The target is a HigB family toxin from a type II toxin-antitoxin system of Deinococcus.

Target sequence: MGMNVISKRPLQAFWEKHADAREPLEAWYKTIRSRDLVSFEDLRTTFPYVDHVGPDYLIFNIKGNRYRLITRVKYVAKTLWIKDVLTHDEYSAWTPGD

Starting nanobody, numbered sequentially along the chain: QVQLQESGGGLVQPGGSLRLSCSASGSSISIYTAGWYRQALGKQRELVANISSIGYTYYIDSVKGRFTISRDNAKNMVYLQMNSLKPEDTAVYFCNAQITDLSVPGSSKDYWGQGTQVTVSS

Computed backbone of the complex, before any changes:
């Protein structure tokens, strides 16, 4: 059992423009879906550098500091929504929003 | 033993300012996401603002532009600068932080302070 991720399409769209993101995003996608995560503390055992802000934003490093994957999570629903994948310049200006 | 202690609350007139501080006691700790919740009389506790370990900040709409959260990791401090205070900001303000005791890997826990009263009244 694992997390429901909605959806793979933003990842695919991103790596079509940034080919070096494909392998790390595919690895992330496989890993997140294979684990039944119940809390941020639990998540950090798998993704030690994951960051949390606001009520439900989770921010993952992809290919070191090159890209950031912006998601929102609802643990009780075992669901994670992909909001965006950002380049360094984009995530330097990113702020949480509704 | 890790403890959070708030300070900086008080009585202030509308339009005034207060700066809340939250101190995390303990040796060899790591603070992750930290922030401030508030609870007005007869209401549920609500998130006001938080700041991630790498510096991303979140604010609820009613305080955006008036409140500023910051942290000083070297001193294990979290601050909330509250400007242009309104009567609706009256509440007990609680510090919350996810803290790991570095001597026990994987031991991250949520900690809460005791609260500090903020009263905005003419």
């Amino acid at each position: 059992m694992g997390m429901n991720v909605i959806s793979k399409r933003p990842l695919q769209a991103f790596w079509e423009k940034h080919a070096d993101a494909r392998e790390p995003l595919e690895a992330w996608y496989k890993t997140i879906r294979s684990r039944d995560l119940v809390s941020f503390e639990d998540l950090r055992t798998t993704f030690p550098y994951v960051d949390h802000v606001g009520p439900d934003y989770l921010i993952f490093n992809i290919k070191g500091n090159r890209y950031r994957l912006i998601t929102r999570v609802k643990y009780v629903a075992k669901t994670l929504w992909i909001k965006d994948v950002l380049t360094h310049d984009e995530y330097s200006a990113w702020t949480p929003g509704d | 033993q890790v403890q959070l202690q708030e300070s900086g609350g008080g009585l202030v007139q509308p339009g005034g300012s207060l700066r809340l501080s939250c101190s995390a006691s303990g040796s060899s700790i790591s603070i992750y996401t930290a922030g401030w919740y508030r609870q007005a009389l007869g209401k549920q506790r609500e998130l006001v603002a938080n700041i991630s370990s790498i510096g991303y900040t979140y604010y609820i709409d009613s305080v955006k532009g008036r409140f500023t959260i910051s942290r000083d990791n070297a001193k294990n401090m979290v601050y909330l600068q509250m400007n242009s205070l309104k009567p609706e900001d009256t509440a007990v303000y609680f510090c919350n932080a996810q803290i790991t005791d570095l001597s026990v890997p994987g031991s991250s826990k949520d900690y809460w302070g005791q609260g500090t009263q903020v009263t905005v009244s003419s």

Every structure and outcome here is a computed prediction, not a laboratory measurement.

## Mutant 1

Problem: The starting nanobody serves as the parent sequence. What does Y32I+S52T+S107R, one edit in each of its CDR loops, do to it?

Solution: Computed binding goes down sharply. In the parent sequence, Y32 rests against the target's R44 and hydrogen-bonds to it, while S52 bonds to target D51 and touches V53. Binder S107 has no regular partner. The mutant cannot be placed reliably on the target, and no one edit can be blamed.

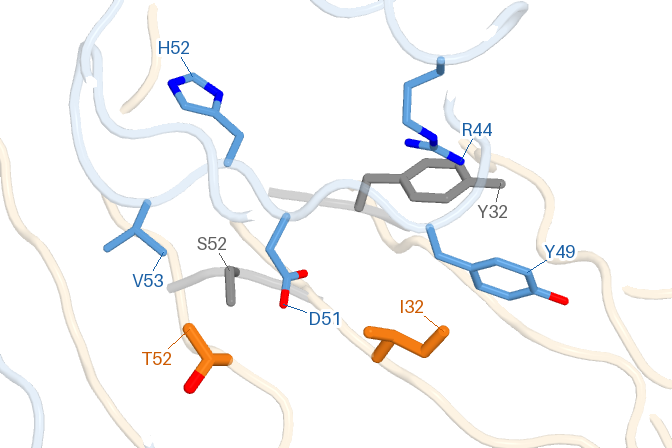
S52T and Y32I near target R44, D51 and V53, with old side chains gray, new ones orange and target residues blue. Dashes in these pictures mark polar contacts in a single prediction; the text follows the consensus of the predictions, so the two can differ.

## Mutant 2

Problem: How does T33S+Y56H+S107D fare, with edits in CDR1, CDR2 and CDR3 respectively?

Solution: It is computed to be strongly unfavorable. Binder T33 lies against target H52 and hydrogen-bonds to its backbone, whereas serine bonds only to its side chain. Binder Y56 nestles among target V53, I59, R68 and W94, bonding to R68 and the Y91 backbone. Histidine engages Y91 and W94 but gives up the others, and binder D107 only grazes target R44. The smaller side chains at 33 and 56 may leave a looser fit.

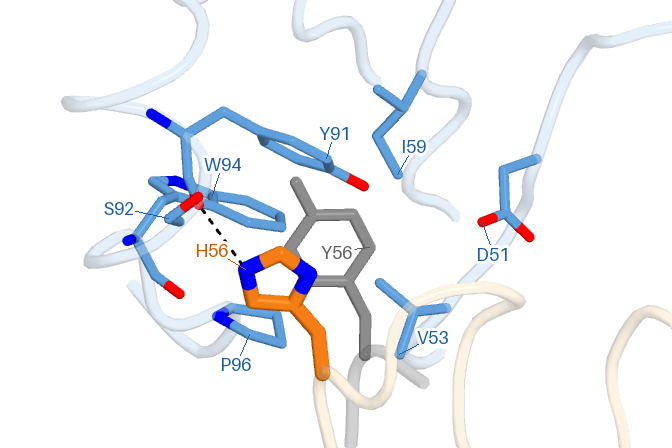
Y56H among target V53, I59, Y91 and W94.

## Mutant 3

Problem: What happens with N50Y+S53D+G106H, which alters CDR2 and CDR3?

Solution: Computed binding goes far down, and no dependable complex emerges. In the parent sequence, N50 hydrogen-bonds to the backbone of target G54, S53 bonds to target D51, and G106 brushes target E41. Tyrosine could crowd the target's backbone and aspartate could repel D51, but neither edit is tested alone.

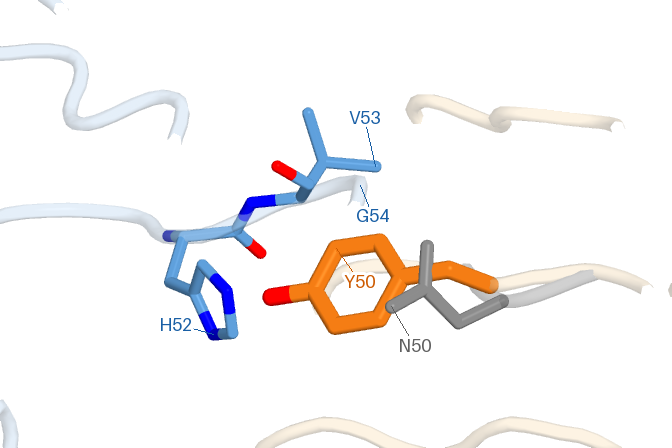
N50Y laid onto the parent sequence's pose, beside target H52, V53 and G54.

## Mutant 4

Problem: T33S alone removes a methyl group from CDR1. What is the effect?

Solution: The edit is computed to be highly unfavorable, leaving the binder's position uncertain. Serine retains a hydroxyl but offers less surface than threonine to lay against target H52. This suggests that position 33 needs some bulk, and that the ability to hydrogen-bond is not enough.

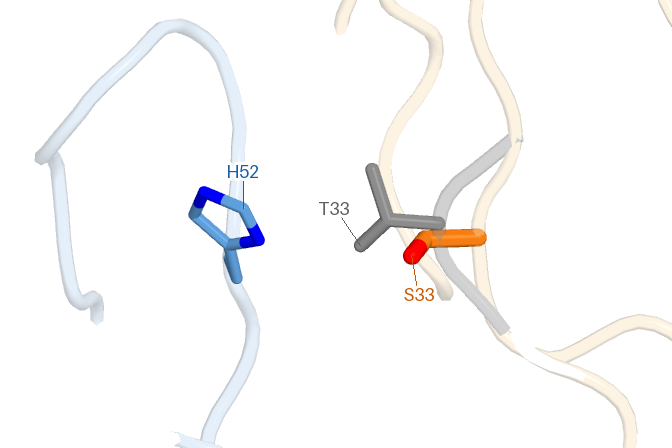
T33S superimposed on the parent sequence's pose, next to target H52.

## Mutant 5

Problem: T33L+Y56V+Y58F makes CDR1 and CDR2 more hydrophobic. Which way does the prediction move?

Solution: Computed binding goes down steeply, with no trustworthy arrangement to inspect. Each edit removes a hydroxyl. Leucine and valine cannot reproduce the side-chain hydrogen bonds from binder T33 to target H52, or from binder Y56 to target R68 and Y91. Phenylalanine could preserve the contact of binder Y58 with target G54 and P55, but its separate effect is unknown.

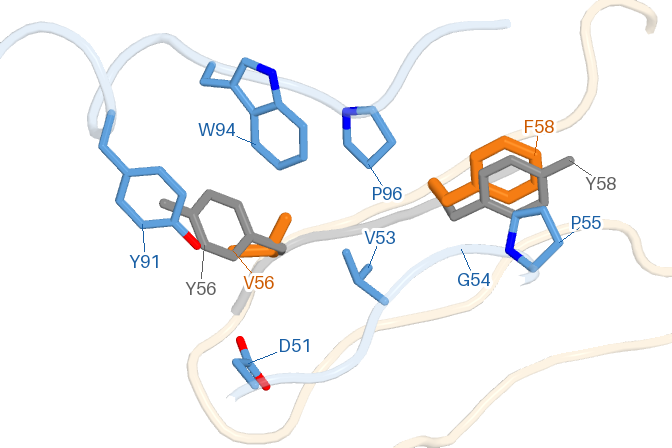
Y56V and Y58F with target V53, G54, P55, Y91 and W94.

## Mutant 6

Problem: What comes of Y56G, a single edit in CDR2?

Solution: It is computed to be very unfavorable, and the binder finds no clear seat. Glycine has no side chain to span the space between target V53, I59 and W94, or to bond to R68 and Y91. Losing that reach is the likely cause, perhaps along with a floppier loop.

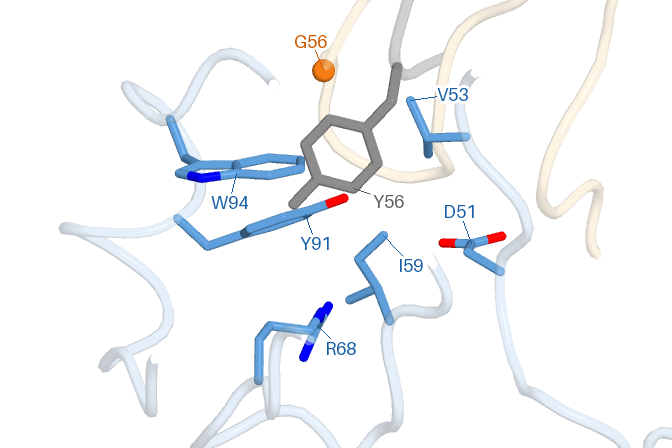
Y56G facing target V53, I59, R68, Y91 and W94.

## Mutant 7

Problem: Y56A+G106N+S107N pairs an alanine in CDR2 with two asparagines in CDR3. How does it compare with the parent sequence?

Solution: Computed binding goes down by a wide margin, and the new contacts cannot be resolved. Binder G106 and S107 have little contact to lose, while alanine is too short to replace Y56 against target V53 and W94. Given the glycine result, Y56A is a plausible cause, though the asparagines may contribute.

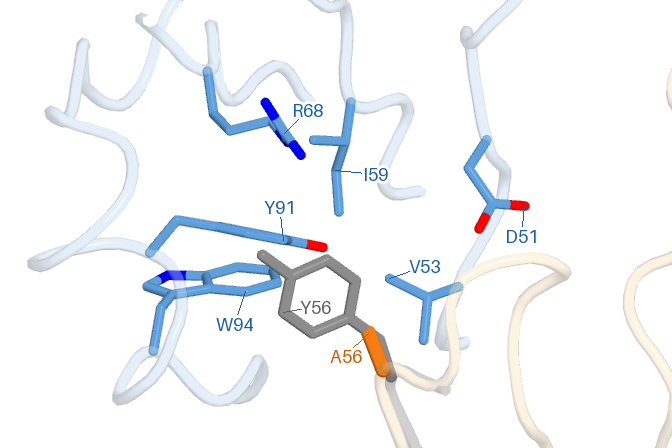
Y56A with target V53, I59, R68 and W94 around it.

## Mutant 8

Problem: What does S108M, a longer and greasier side chain in CDR3, do?

Solution: Computed binding stays about level. Serine only skims target E41, whereas methionine settles against both F40 and E41. Elsewhere, binder Q98 gains a hydrogen bond to target H52, and binder Y32 loses its bond to target R44. The gains and the loss may offset each other, and the edit is not carried forward.

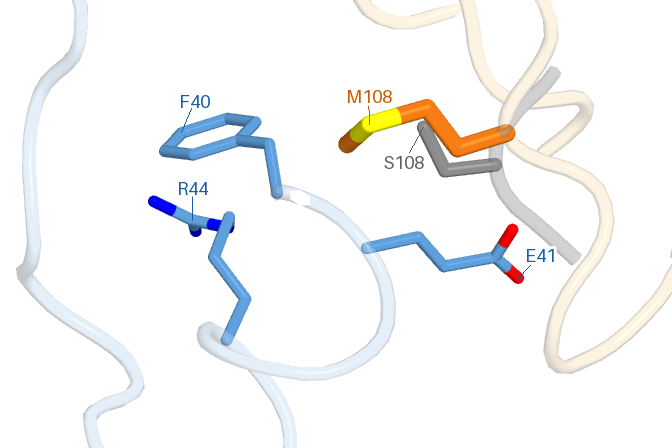
S108M beside target F40, E41 and R44.

## Mutant 9

Problem: What should be expected of S52Q+T57V+S108N, spread over CDR2 and CDR3?

Solution: The combination is computed to be strongly unfavorable and yields no settled complex. In the parent sequence, T57 lightly touches target V53 and P96, and S108 is similarly marginal. Binder S52, however, bonds directly to target D51. Glutamine may be too long for that spacing, although the accompanying edits prevent a firm conclusion.

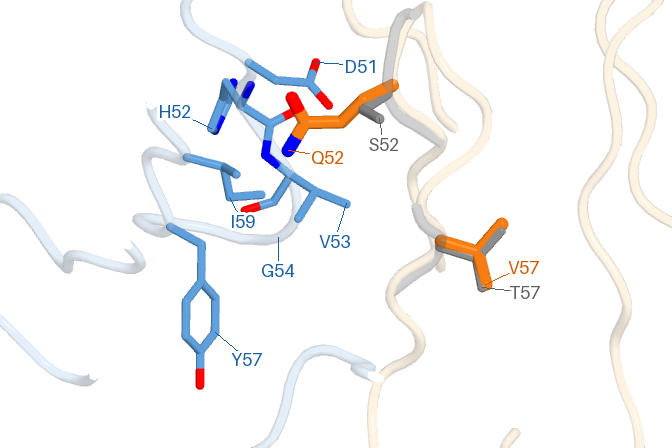
S52Q and T57V overlaid on the parent sequence's pose, near target D51, V53 and G54.

## Mutant 10

Problem: N50S+S52I+S53G concentrates its edits in CDR2. What is the result?

Solution: Computed binding goes down heavily, with no reliable docking. Isoleucine and glycine lack the hydroxyls that binder S52 and S53 offer to target D51, and a serine at binder position 50 may fall short of target G54. Together, the edits probably dismantle the polar network along this stretch of the target.

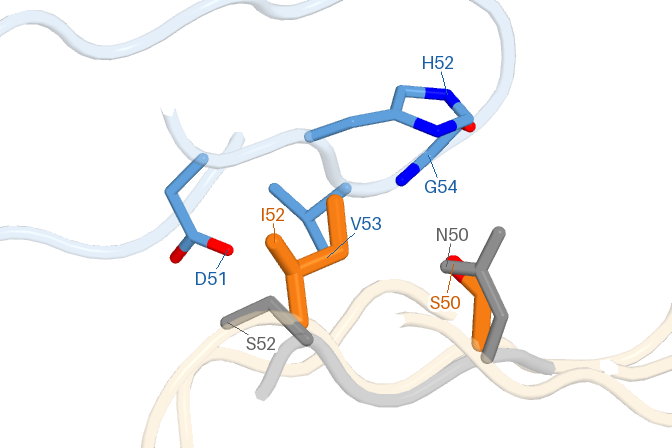
S52I and N50S placed on the parent sequence's pose, along target D51, H52, V53 and G54.

## Mutant 11

Problem: G106P exchanges a flexible CDR3 residue for a rigid one. Does it help or hurt?

Solution: The edit is computed to be unfavorable. Glycine's faint contact with target E41 disappears, proline finds no lasting partner, and the binder shifts. Binder L102 now meets target L58, but binder Y32 leaves target R44 and binder Q98 leaves target F40. Proline may reshape the loop, which would explain how a peripheral position disturbs contacts elsewhere.

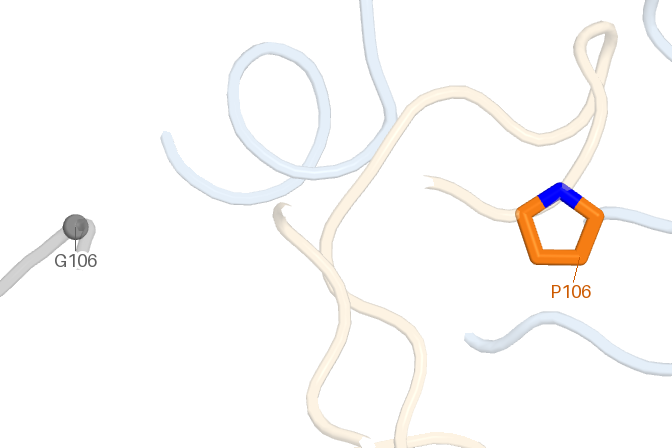
G106P with the old binder laid onto the new pose and no target residue near enough to draw.

## Mutant 12

Problem: I54Q replaces a hydrocarbon side chain in CDR2 with an amide. How does the prediction respond?

Solution: Computed binding goes up, and this mutant becomes the parent sequence. Isoleucine simply leans on target D51. Glutamine keeps that contact and hydrogen-bonds to target R68 and the Y49 backbone. The binder's backbone at 53 and 54 also bonds to target D51, although binder Y56 no longer presses against target R68. An amide, able to both donate and accept hydrogen bonds, appears to suit this charged patch.

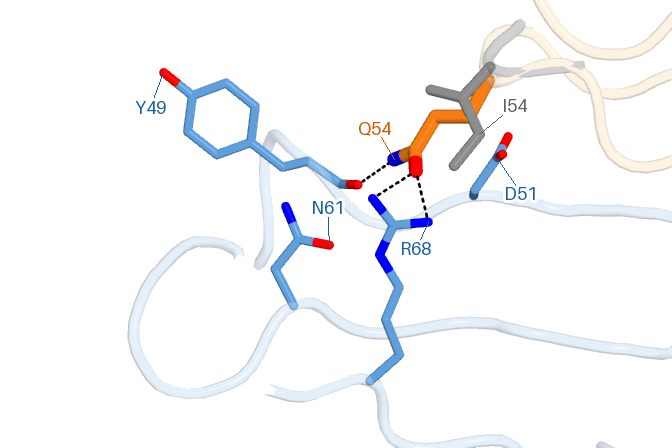
I54Q among target Y49, D51, N61 and R68.

## Mutant 13

Problem: With Q54 in place, what does T33I+Y56W+G106N do across the binder's three loops?

Solution: It is computed to be highly unfavorable, and the interface becomes indeterminate. Isoleucine lacks the hydroxyl of binder T33, which now bonds to both the backbone and side chain of target H52. Tryptophan may be too broad for the place binder Y56 occupies between target V53, I59 and W94. The loss of glycine near target E41 could also matter.

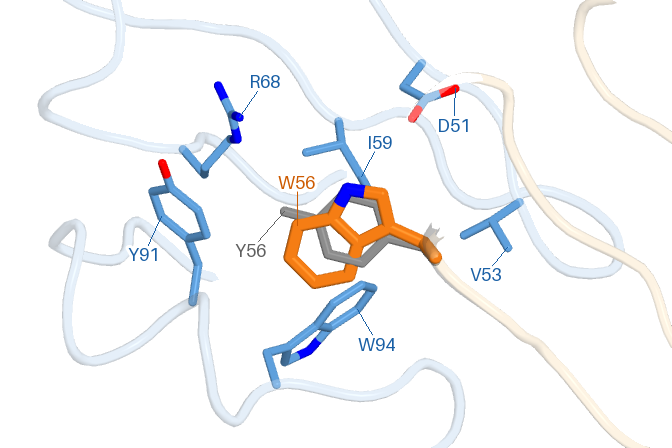
Y56W near target V53, I59, R68 and W94.

## Mutant 14

Problem: What follows when S52Y alone adds an aromatic ring to CDR2?

Solution: Computed binding goes down sharply, without a credible bound position. Binder S52 sits against target V53 while bonding to D51, and a ring probably cannot fit in that space. The poor showing of mutants carrying threonine, glutamine or isoleucine here is consistent with a tight size limit.

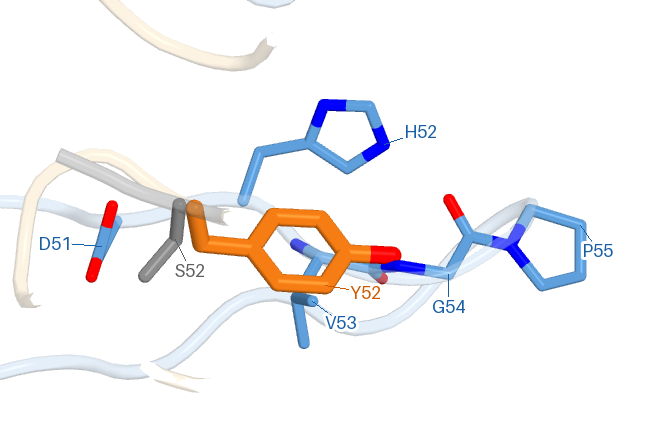
S52Y set onto the parent sequence's pose, beside target D51, H52 and V53.

## Mutant 15

Problem: How does N50F+S53H+Q54H, with three rings in CDR2, turn out?

Solution: These edits are computed to be very unfavorable, and no clear interface forms. In the parent sequence, N50 bonds to target G54, S53 to target D51, and Q54 to target Y49, D51 and R68. Phenylalanine's side chain cannot make such bonds, and the histidines may present their polar atoms at unsuitable angles. The individual effects remain unknown.

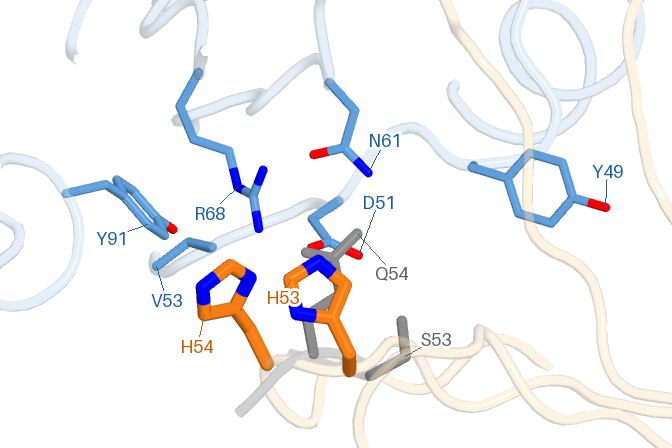
Q54H and S53H near target Y49, D51, N61 and R68.

## Mutant 16

Problem: T33H+Y56K+T100Q brings histidine to CDR1, lysine to CDR2 and glutamine to CDR3. What happens?

Solution: The set is computed to be favorable, and all three edits join the parent sequence. Binder H33 trades threonine's hydrogen bonds to target H52 for packing against both F40 and H52. Binder K56 gives up target I59 and R68, but lies along V53, Y91 and W94 and bonds to the backbones of Y91, S92 and W94. Its slender chain plausibly supplies packing while its positive tip suits carbonyls at the end of a helix.

Binder Q100 hydrogen-bonds to target R44, which threonine scarcely reaches. Binder Y32 switches its bonding from R44 to the target's backbone at Y49 and V50, and the binder's framework residue L47 loses touch with target G54 and P55. Since the edits arrive together, none can be credited alone.

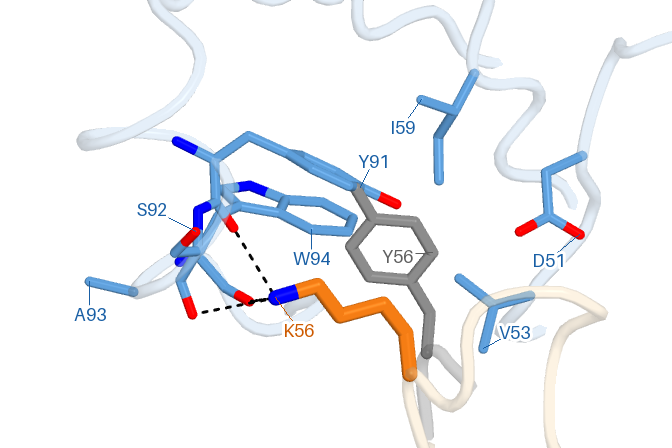
Y56K with target V53, Y91, S92 and W94.

## Mutant 17

Problem: What does S53P+K56R+S108M, in CDR2 and CDR3, do to this parent sequence?

Solution: Computed binding goes far down, and the binder's placement is unresolved. Proline removes both the hydroxyl and the backbone NH that binder S53 offers target D51. Arginine keeps the charge of binder K56, but its broader tip may fit the target's backbone around Y91 less well. Methionine cannot keep the hydrogen bond that binder S108 now makes to target R44. Any of these could contribute.

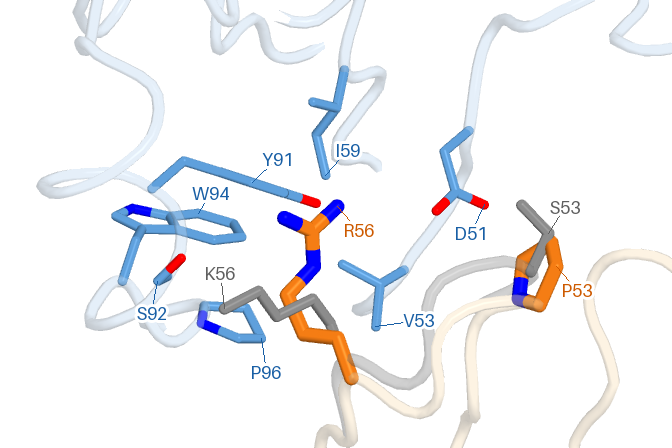
K56R and S53P laid onto the parent sequence's pose, near target D51, Y91, S92 and W94.

## What the predictions favor

The best design is mutant 16, which carries T33H+I54Q+Y56K+T100Q relative to the starting nanobody. Its computed binding is far higher than at the start, and its interface is predicted with confidence.

Final sequence: QVQLQESGGGLVQPGGSLRLSCSASGSSISIYHAGWYRQALGKQRELVANISSQGKTYYIDSVKGRFTISRDNAKNMVYLQMNSLKPEDTAVYFCNAQIQDLSVPGSSKDYWGQGTQVTVSS

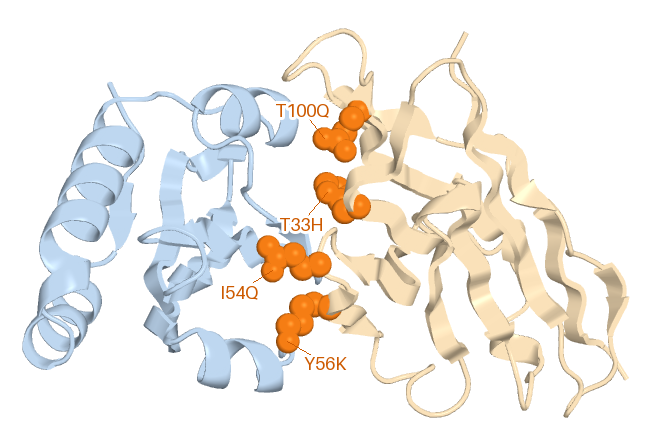
The whole final complex, with the target pale blue, the binder pale orange and the side chains that differ from the start as orange spheres.

The predictions favor a polar CDR2 fitted closely to the target's stretch from D51 to G54. Binder N50 bonds to the G54 backbone, and the small serines at binder positions 52 and 53 hold target D51. Glutamine at binder position 54, the only edit computed to help on its own, links target D51 and R68. Binder position 56 appears to need reach and a polar tip, as in tyrosine or lysine, to pack against target V53 and W94 while hydrogen-bonding nearby.

Around this core, the favored design sets the rings of Y32 and H33 against target F40, with R44 and H52 as their respective further partners. Binder Y58 covers target G54 and P55, the polar binder residues Q100 and S108 bond to target R44, and framework K64 forms a salt bridge with target D98.

The predictions argue against serine at binder position 33, tyrosine at 52, glycine at 56 and proline at 106, each unfavorable alone. They also discourage replacing N50 or S53, though that evidence comes only from combined edits. Overall, they favor preserving the small hydrogen-bonding side chains at the center and placing longer polar ones where target backbone or an arginine lies within reach.